# An antibody against the helical face of an NHLP leader peptide protein

The binder covers a helical stretch near the N-terminus of the target, an NHLP leader peptide family natural product from Desulfovibrio sp. This surface runs from charged side chains at one end to mostly nonpolar ones at the other. No binder here has been made or tested: the structures and the effects on binding are all computed.

Target: MTAELDKSWRRVVAKAWADAAFKERLLDDPEGVLRAEGLVLPAGRTARVIEAGPDEALFVLPPQPAAHGGPAAEEERISPIMI

Starting antibody Fv, heavy and light variable domains: VH: QVQLVQSGAEVKKPGSSVKVSCKASGGTLYDHKVGWVRQAPGQGLEWVGSVVPIRFIINYARKFQGRVTITADKSSNIAYMELTSLRFEDTAVYYCARDNIDLSDDPLGLFSHIFDVWGQGTTVTVSS VL: QSALTQPPSASGSPGQSVTISCTGTYNDFGPFLIISWYQQHAGKVPKLMIFEGDDLASGVPDRFSGSKSGNTASLTVSGLQAEDEADYYCSSSSFFKQTLVFGGGTKLTVL

Modelled complex:
Amino acid sequence: MTAELDKSWRRVVAKAWADAAFKERLLDDPEGVLRAEGLVLPAGRTARVIEAGPDEALFVLPPQPAAHGGPAAEEERISPIMI
Amino acid sequence: QVQLVQSGAEVKKPGSSVKVSCKASGGTLYDHKVGWVRQAPGQGLEWVGSVVPIRFIINYARKFQGRVTITADKSSNIAYMELTSLRFEDTAVYYCARDNIDLSDDPLGLFSHIFDVWGQGTTVTVSS
Amino acid sequence: QSALTQPPSASGSPGQSVTISCTGTYNDFGPFLIISWYQQHAGKVPKLMIFEGDDLASGVPDRFSGSKSGNTASLTVSGLQAEDEADYYCSSSSFFKQTLVFGGGTKLTVL
Repeated sequence: MTAELDKSWRRVVAKAWADAAFKERLLDDPEGVLRAEGLVLPAGRTARVIEAGPDEALFVLPPQPAAHGGPAAEEERISPIMI
Repeated sequence: QVQLVQSGAEVKKPGSSVKVSCKASGGTLYDHKVGWVRQAPGQGLEWVGSVVPIRFIINYARKFQGRVTITADKSSNIAYMELTSLRFEDTAVYYCARDNIDLSDDPLGLFSHIFDVWGQGTTVTVSS
Repeated sequence: QSALTQPPSASGSPGQSVTISCTGTYNDFGPFLIISWYQQHAGKVPKLMIFEGDDLASGVPDRFSGSKSGNTASLTVSGLQAEDEADYYCSSSSFFKQTLVFGGGTKLTVL
């Protein structure tokens, strides 16, 4: 994750923890809210934001590589923790 | 330009208490985090604790929990740090500092400790 | 939060570059640690130089730069000048604990 992406994301988290209405909008329309906050997704990517419970560990299963002729995905750094 | 002016040097006996003041001028403390940092002679910087006056949030370093009280007074624009049960090792310069984030604009200030404005320091000497 | 480890000293000649490291040992969430750097001349108050890992504080020349990789943050001073001789402290602020920890400090000598 780039330093600028880290900074943008922690500001979004700070807002969500400080403002319940903002948090609800973020969970409902993550792509719209993230774009408004300056987080630009790569072309063709969608976004999900998941709020972890206080005693919850979240594991992200990466997409299965395509079997034939699909785009070869270079390994992208995925943040394993969202709390 | 915001300035922080602290109360004068103190000489205290072991077991006593000290209360250091930090007055802001040219800006407010109310909507910024205010932190307290000390430095023993020849030693490094050590965080004591912080207050977020607008939210009434106070955090102390574990080492000082139970002996320190940090407060802020909105009307006078003064923050205070009181340290009790003083020991010889509490001899240090005590600084107040203000976080650069205005909490009315950016909630990141609730979680950051980015101290851009510092008081001149208050020397507290604990000796018998 | 764990203690932050800095080398006790660093040195360089005028015009050279010096890098000071700051290493933590925590399993914290990387984006949720805010790293800052402070300069302190002898007998003076600390001055904020770098915040959020790599942002320059107001009035700080751009020959100061910061970076972070894994559990290590770095302060680099290029074009070293006599006035850069000072103690340098890193700090780490934790979102989850709402605490601050300083490194032990590095005395930078300009030869």

Residues are numbered sequentially along each chain, not by an antibody scheme. Binder residues are marked heavy or light, and unmarked residues belong to the target. Each trial is compared with the parent, the best design so far.

At the start, acidic residues in light CDR-L2 face K7, R10 and R11. CDR-L1 lies beside R10 and V13, CDR-L3 reaches W17, and heavy CDR-H3 extends from R10 to W17.

## The loops along the helix

Trial 1 combines heavy F111E with light F29S, P31Y and F96Y. For this set, predicted binding is far lower. The variant cannot be placed reliably on the target, so only the old contacts offer clues. Heavy F111 rests against A14 and W17, a nonpolar patch that probably suits glutamate poorly. Light P31 touches D6 and hydrogen-bonds to R10 through its backbone, light F96 meets W17 and I83, and light F29 has no steady contact. No single mutation can be blamed.

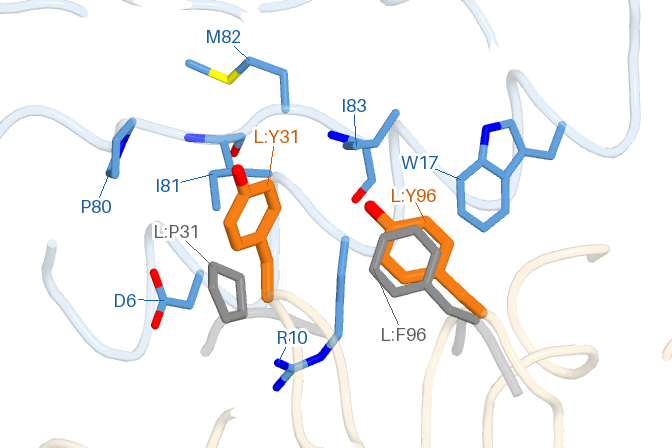
Light P31Y and F96Y overlaid on the parent's pose near D6, R10, W17 and I83, with old side chains gray, new ones orange and target residues blue. Each close-up shows one of several predicted models, with close polar atoms joined by dashes; the text goes by what most predictions agree on, which may be fewer bonds.

Trial 2 makes heavy D106Y, heavy P107F and light P31V. With these mutations, affinity will probably fall steeply. Again the position of the binder is uncertain. Tyrosine cannot keep the salt bridge from heavy D106 to R11, and phenylalanine brings extra bulk to heavy 107, beside A14 and K15. Removing prolines may also loosen both loops.

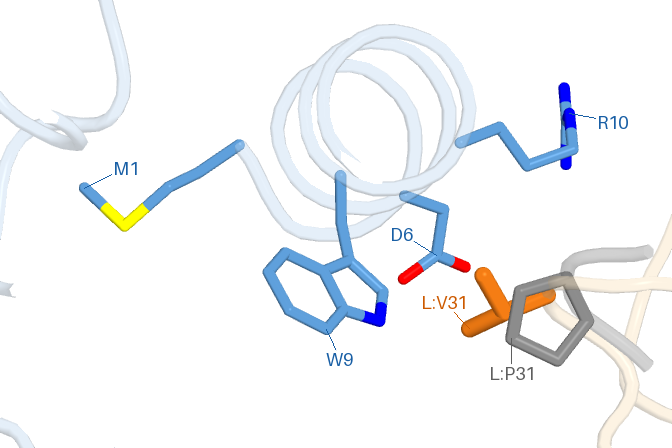
Light P31V with M1, D6, W9 and R10.

Trial 3 makes heavy D106R, heavy L110M and light F96R. After these changes, modelled affinity is much lower. No dependable structure emerges, but charge is a plausible cause: arginine at heavy 106 would repel R11, and at light 96 it replaces a nonpolar partner of W17. Heavy L110 only grazes A18 in the parent.

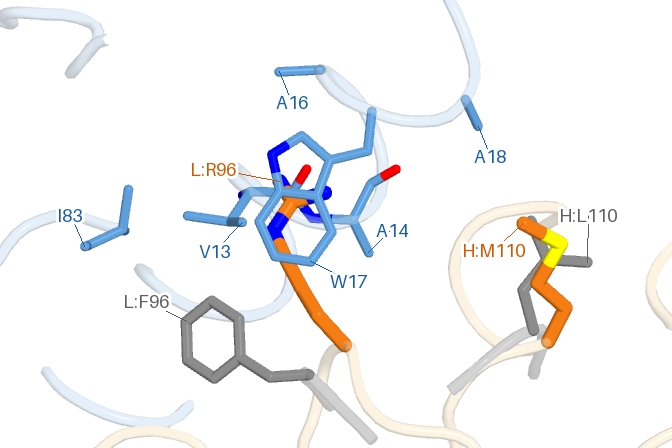
Light F96R and heavy L110M overlaid on the parent's pose near A14, W17, A18 and I83.

## CDR-L2 and the basic patch

Trial 4 makes light E52Y alone. The predicted outcome is a large loss of binding. The glutamate lies against K7 and forms salt bridges with R10 and R11, whereas the tyrosine variant has no well-defined placement. Because the mutation is isolated, the loss belongs to this position. A carboxylate between the arginines probably anchors the interface in a way that a bulky, neutral ring cannot.

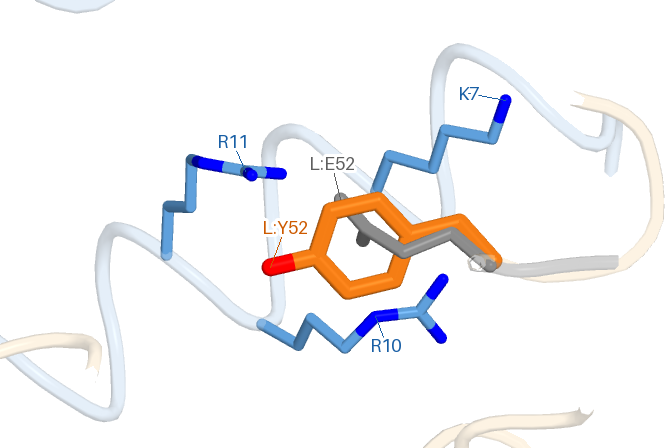
Light E52Y overlaid on the parent's pose near K7, R10 and R11.

## Around R10, V13 and W17

Trial 5 combines heavy F111Y with light F32L and F95M. The computed effect on binding is favorable, and this design becomes the parent. The binder shifts, and heavy 111 moves from A14 and W17 to R10 and R11. Light L32 keeps V13 but leaves R10, while light M95 adds V13 to the old contacts with R10 and W17. Heavy L108 and L110 now reach W17, although heavy D106 and P107 lose their partners. The slimmer light-chain side chains may let the helix settle differently, but the credit is shared.

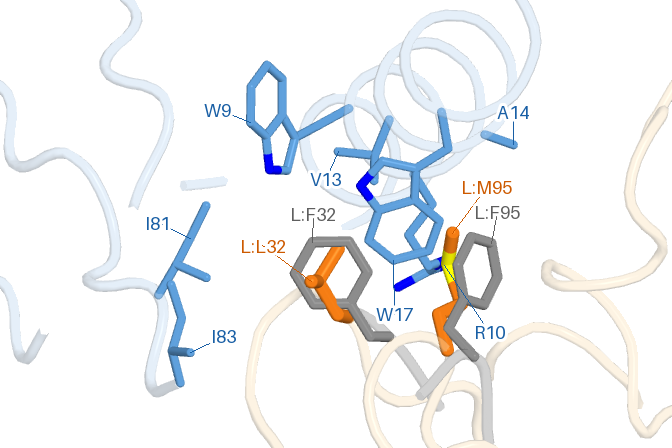
Light F95M and F32L near R10, V13 and W17.

Trial 6 makes heavy I57S with light L33N, G53D and A57P. Incorporating them is expected to boost affinity, and all are carried forward. Light D53 forms a salt bridge with R10 where glycine had no steady contact. This is the likeliest source of the gain, though it is not isolated and brings like charges together: light D53 near D6, and light K68 near R10. Light N33 keeps the backbone hydrogen bond to R10, and position 57 has no steady contact in either chain. Elsewhere, heavy L110 gains A14 and light M95 loses W17.

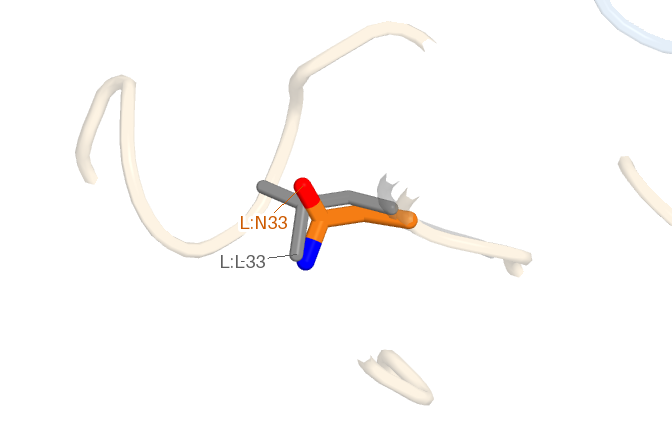
Light L33N, with no target residue close enough to draw.

Trial 7 makes heavy Y111E with light D53Y, M95R and F96H. For this combination, predicted binding is far lower. The new complex is too uncertain to read. Light D53Y gives up the salt bridge to R10, and light M95R puts a positive charge where methionine meets R10 and V13. Heavy 111, by R11 and A14, becomes charged, and light 96, by W17 and I83, becomes more polar. Any of these could contribute.

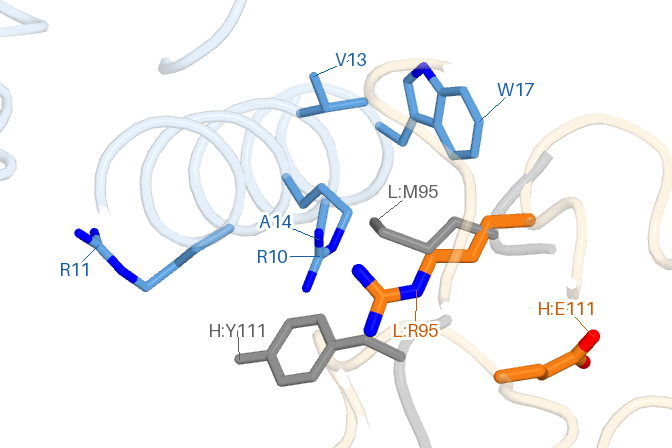
Light M95R and heavy Y111E near R10, R11, V13, A14 and W17.

Trial 8 makes light Q98S, in CDR-L3. With this mutation, affinity will probably increase, and the variant becomes the parent. Neither side chain steadily touches the target, yet the binder shifts. Heavy D106 regains its salt bridge with R11 and heavy P107 returns to A14 and K15, while heavy L108 leaves W17 and A18 and heavy L110 leaves A14. The effect appears indirect, perhaps acting through loop shape.

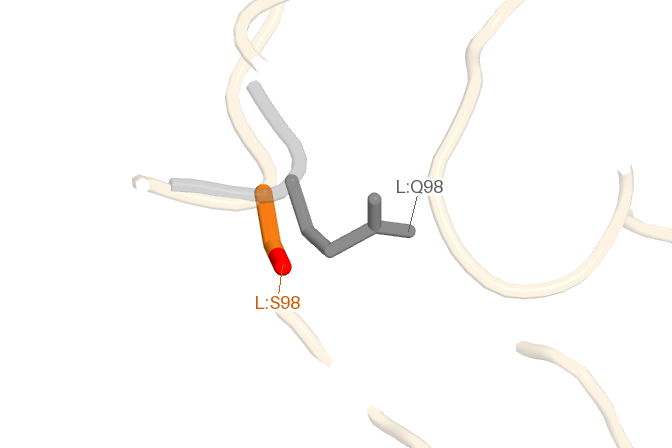
Light Q98S, with no target residue near enough to show.

## CDR-H3 and the light-chain loops

Trial 9 makes heavy L108Y, heavy L110R and light L32V. After these mutations, computed affinity is much lower. Heavy Y108 presses against R10, R11 and A14, which leucine only brushes, but the salt bridge from heavy D106 to R11 disappears. Heavy R110 loses the faint contact with A18, and light V32, shorter than leucine, only skims W9, R10 and V13. Closer contact at one position does not ensure a better interface.

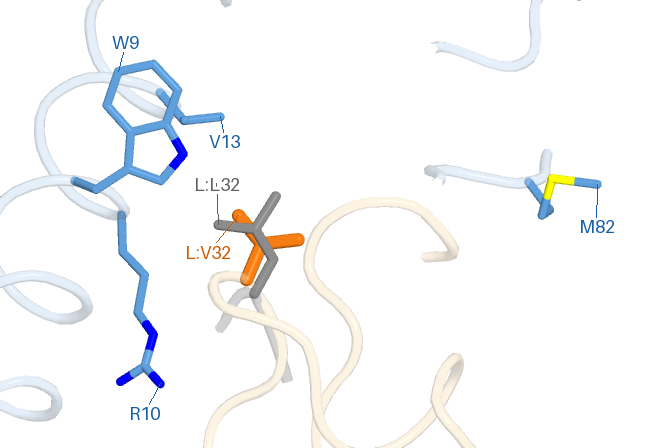
Light L32V with W9, R10, V13 and M82.

Trial 10 makes heavy S104L, in CDR-H3. The predicted outcome is a loss of binding. Neither residue has a steady target contact, so the contacts do not explain it.

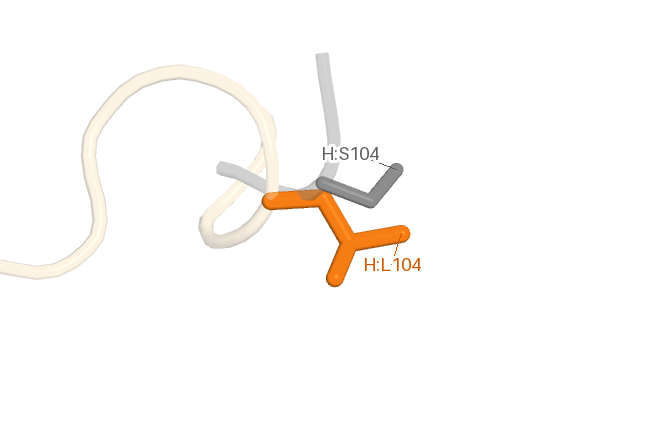
Heavy S104L, with no target residue within drawing range.

Trial 11 combines heavy F56K and Y111F with light L32F and N33S. The modelled effect on binding is detrimental. Heavy 111 meets A14 and W17 with either ring, light 33 keeps its backbone hydrogen bond, and heavy 56 still has no steady contact. The visible difference is at light 32, where phenylalanine keeps V13 but trades R10 for W9. That hints at a preference for leucine without establishing it.

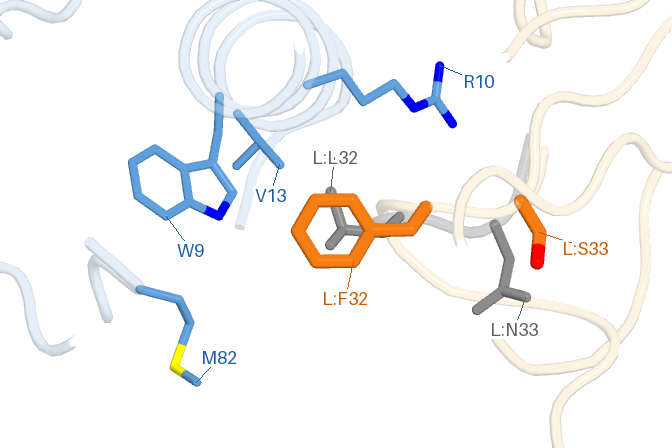
Light L32F and N33S near W9, R10 and V13.

Trial 12 makes heavy R55S, L110G and Y111S with light D54Y. Incorporating them is expected to reduce affinity sharply. The binder has no trustworthy placement. Serine at heavy 111 removes the ring covering A14 and W17, and tyrosine at light 54 removes a salt bridge to K7, probably outweighing any relief from the nearby charge of E4. Heavy R55 and L110 only graze A18 in the parent.

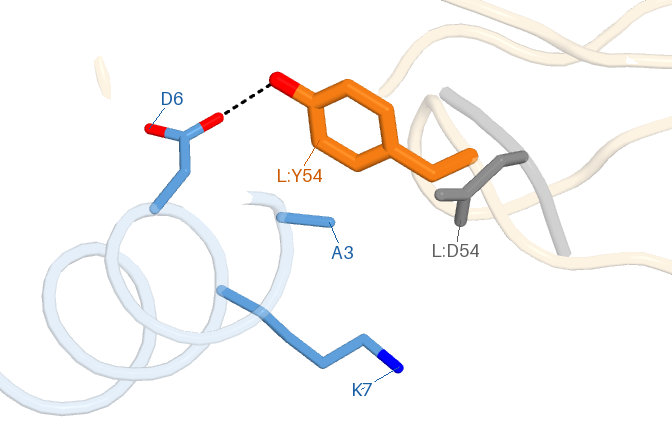
Light D54Y with A3, D6 and K7.

Trial 13 makes light P31K, L32Y, D53E and D54S. For this set, predicted binding is far lower. Locally the changes look reasonable: light K31 keeps the backbone hydrogen bond to R10, and light E53 keeps the salt bridge. Light Y32 leaves R10 but hydrogen-bonds to W9, and light S54 holds K7 by a hydrogen bond in place of a salt bridge. However, the binder shifts, pulling heavy D106 from R11 and heavy Y111 from A14 and W17. New CDR-H3 contacts with W17 and A18 apparently do not compensate.

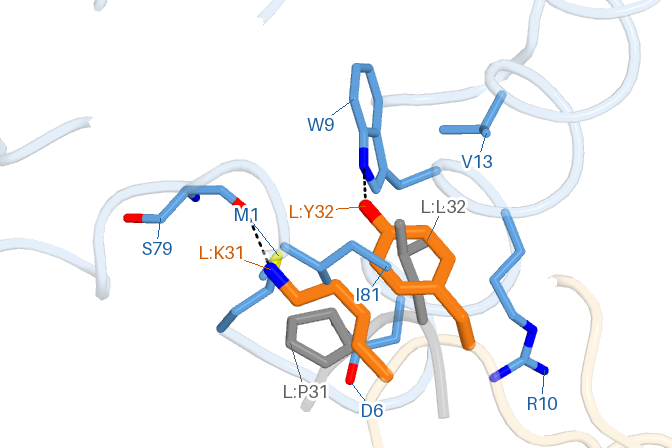
Light L32Y and P31K near D6, W9, R10 and V13.

## The A14 to A18 end of the helix

Trial 14 makes heavy K33N, heavy N100D and light F96I. With these mutations, affinity will probably stay put, and the parent is kept. Neither heavy position steadily contacts the target, before or after. Light I96 touches W17 more faintly than phenylalanine does, while heavy P107 and L108 gain contact with R11. These small changes may offset one another.

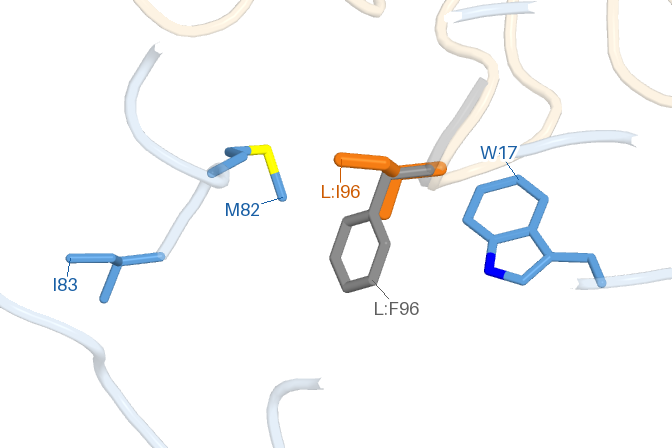
Light F96I with W17, M82 and I83.

Trial 15 makes heavy P107I. After this mutation, predicted affinity is about the same, so it is not adopted. Isoleucine keeps A14 and K15 and also reaches A18. Either nonpolar side chain seems adequate, and the extra reach brings no clear benefit.

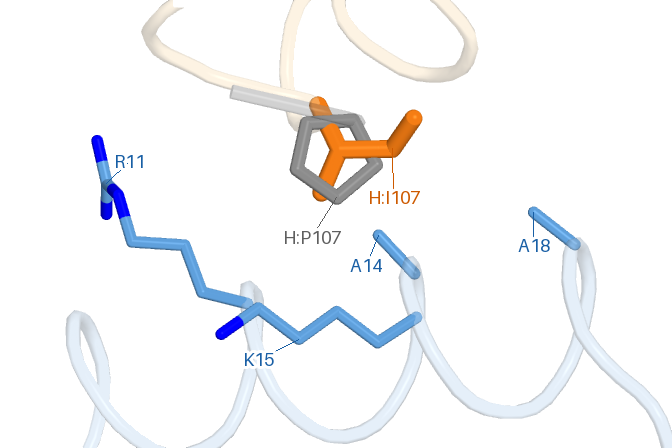
Heavy P107I with R11, A14, K15 and A18.

Trial 16 makes light F96I alone. The computed outcome is no real change in binding, and the parent stays. Isoleucine only brushes W17 and I83, where phenylalanine sits against W17. An aromatic ring therefore seems dispensable here.

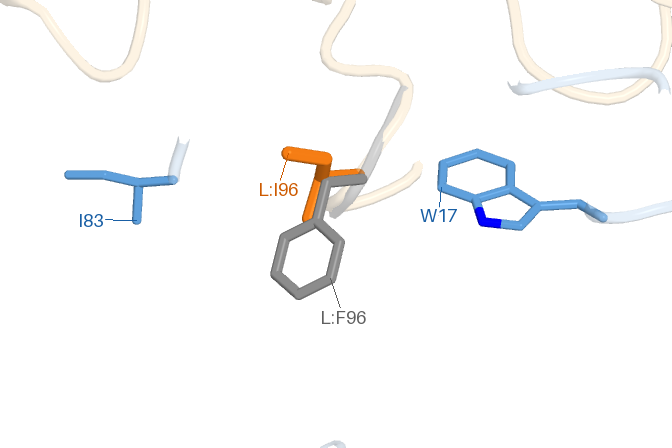
Light F96I with W17 and I83.

## The whole interface

The best design is the one from trial 8. It carries heavy I57S and F111Y with light F32L, L33N, G53D, A57P, F95M and Q98S. It is predicted to bind far better than the start, though its modelled interface is only moderately certain.

Final sequence: VH: QVQLVQSGAEVKKPGSSVKVSCKASGGTLYDHKVGWVRQAPGQGLEWVGSVVPIRFSINYARKFQGRVTITADKSSNIAYMELTSLRFEDTAVYYCARDNIDLSDDPLGLYSHIFDVWGQGTTVTVSS VL: QSALTQPPSASGSPGQSVTISCTGTYNDFGPLNIISWYQQHAGKVPKLMIFEDDDLPSGVPDRFSGSKSGNTASLTVSGLQAEDEADYYCSSSSMFKSTLVFGGGTKLTVL

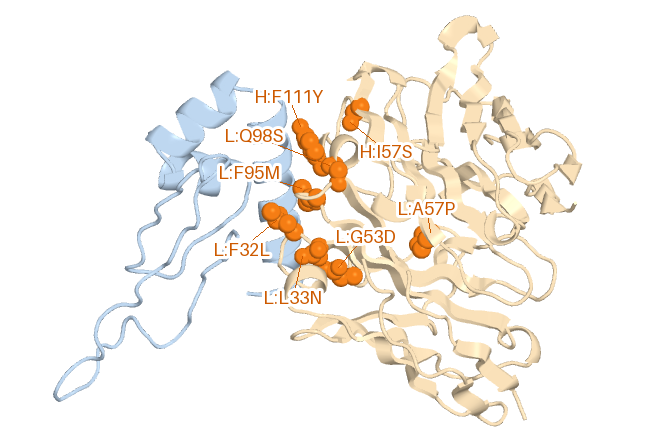
The whole final complex, with the target pale blue, the binder pale orange and side chains that differ from the start as orange spheres.

## What this target wants

The predictions favor acidic side chains facing K7, R10 and R11. Light E52 has the most direct support. Light D53 pairs with R10, light D54 and D55 with K7, and heavy D106 with R11, although trial 5 improves while losing that last pairing. The backbone at light 31 and 33 also holds R10.

Around V13, A14 and W17, the predictions favor largely nonpolar side chains: leucine at light 32, methionine at light 95 and an aromatic ring at heavy 111. These preferences come from combined mutations and are less secure. Heavy 107 and light 96 each tolerate isoleucine. Away from the contacts, serine is favored over glutamine at light 98 and over leucine at heavy 104.

The predictions argue against trading the acids for aromatic rings, placing arginine beside R10 or R11, and putting charged or small polar residues on the W17 patch. Light P31 is also worth keeping, since every replacement comes with a large predicted loss, though always alongside other mutations.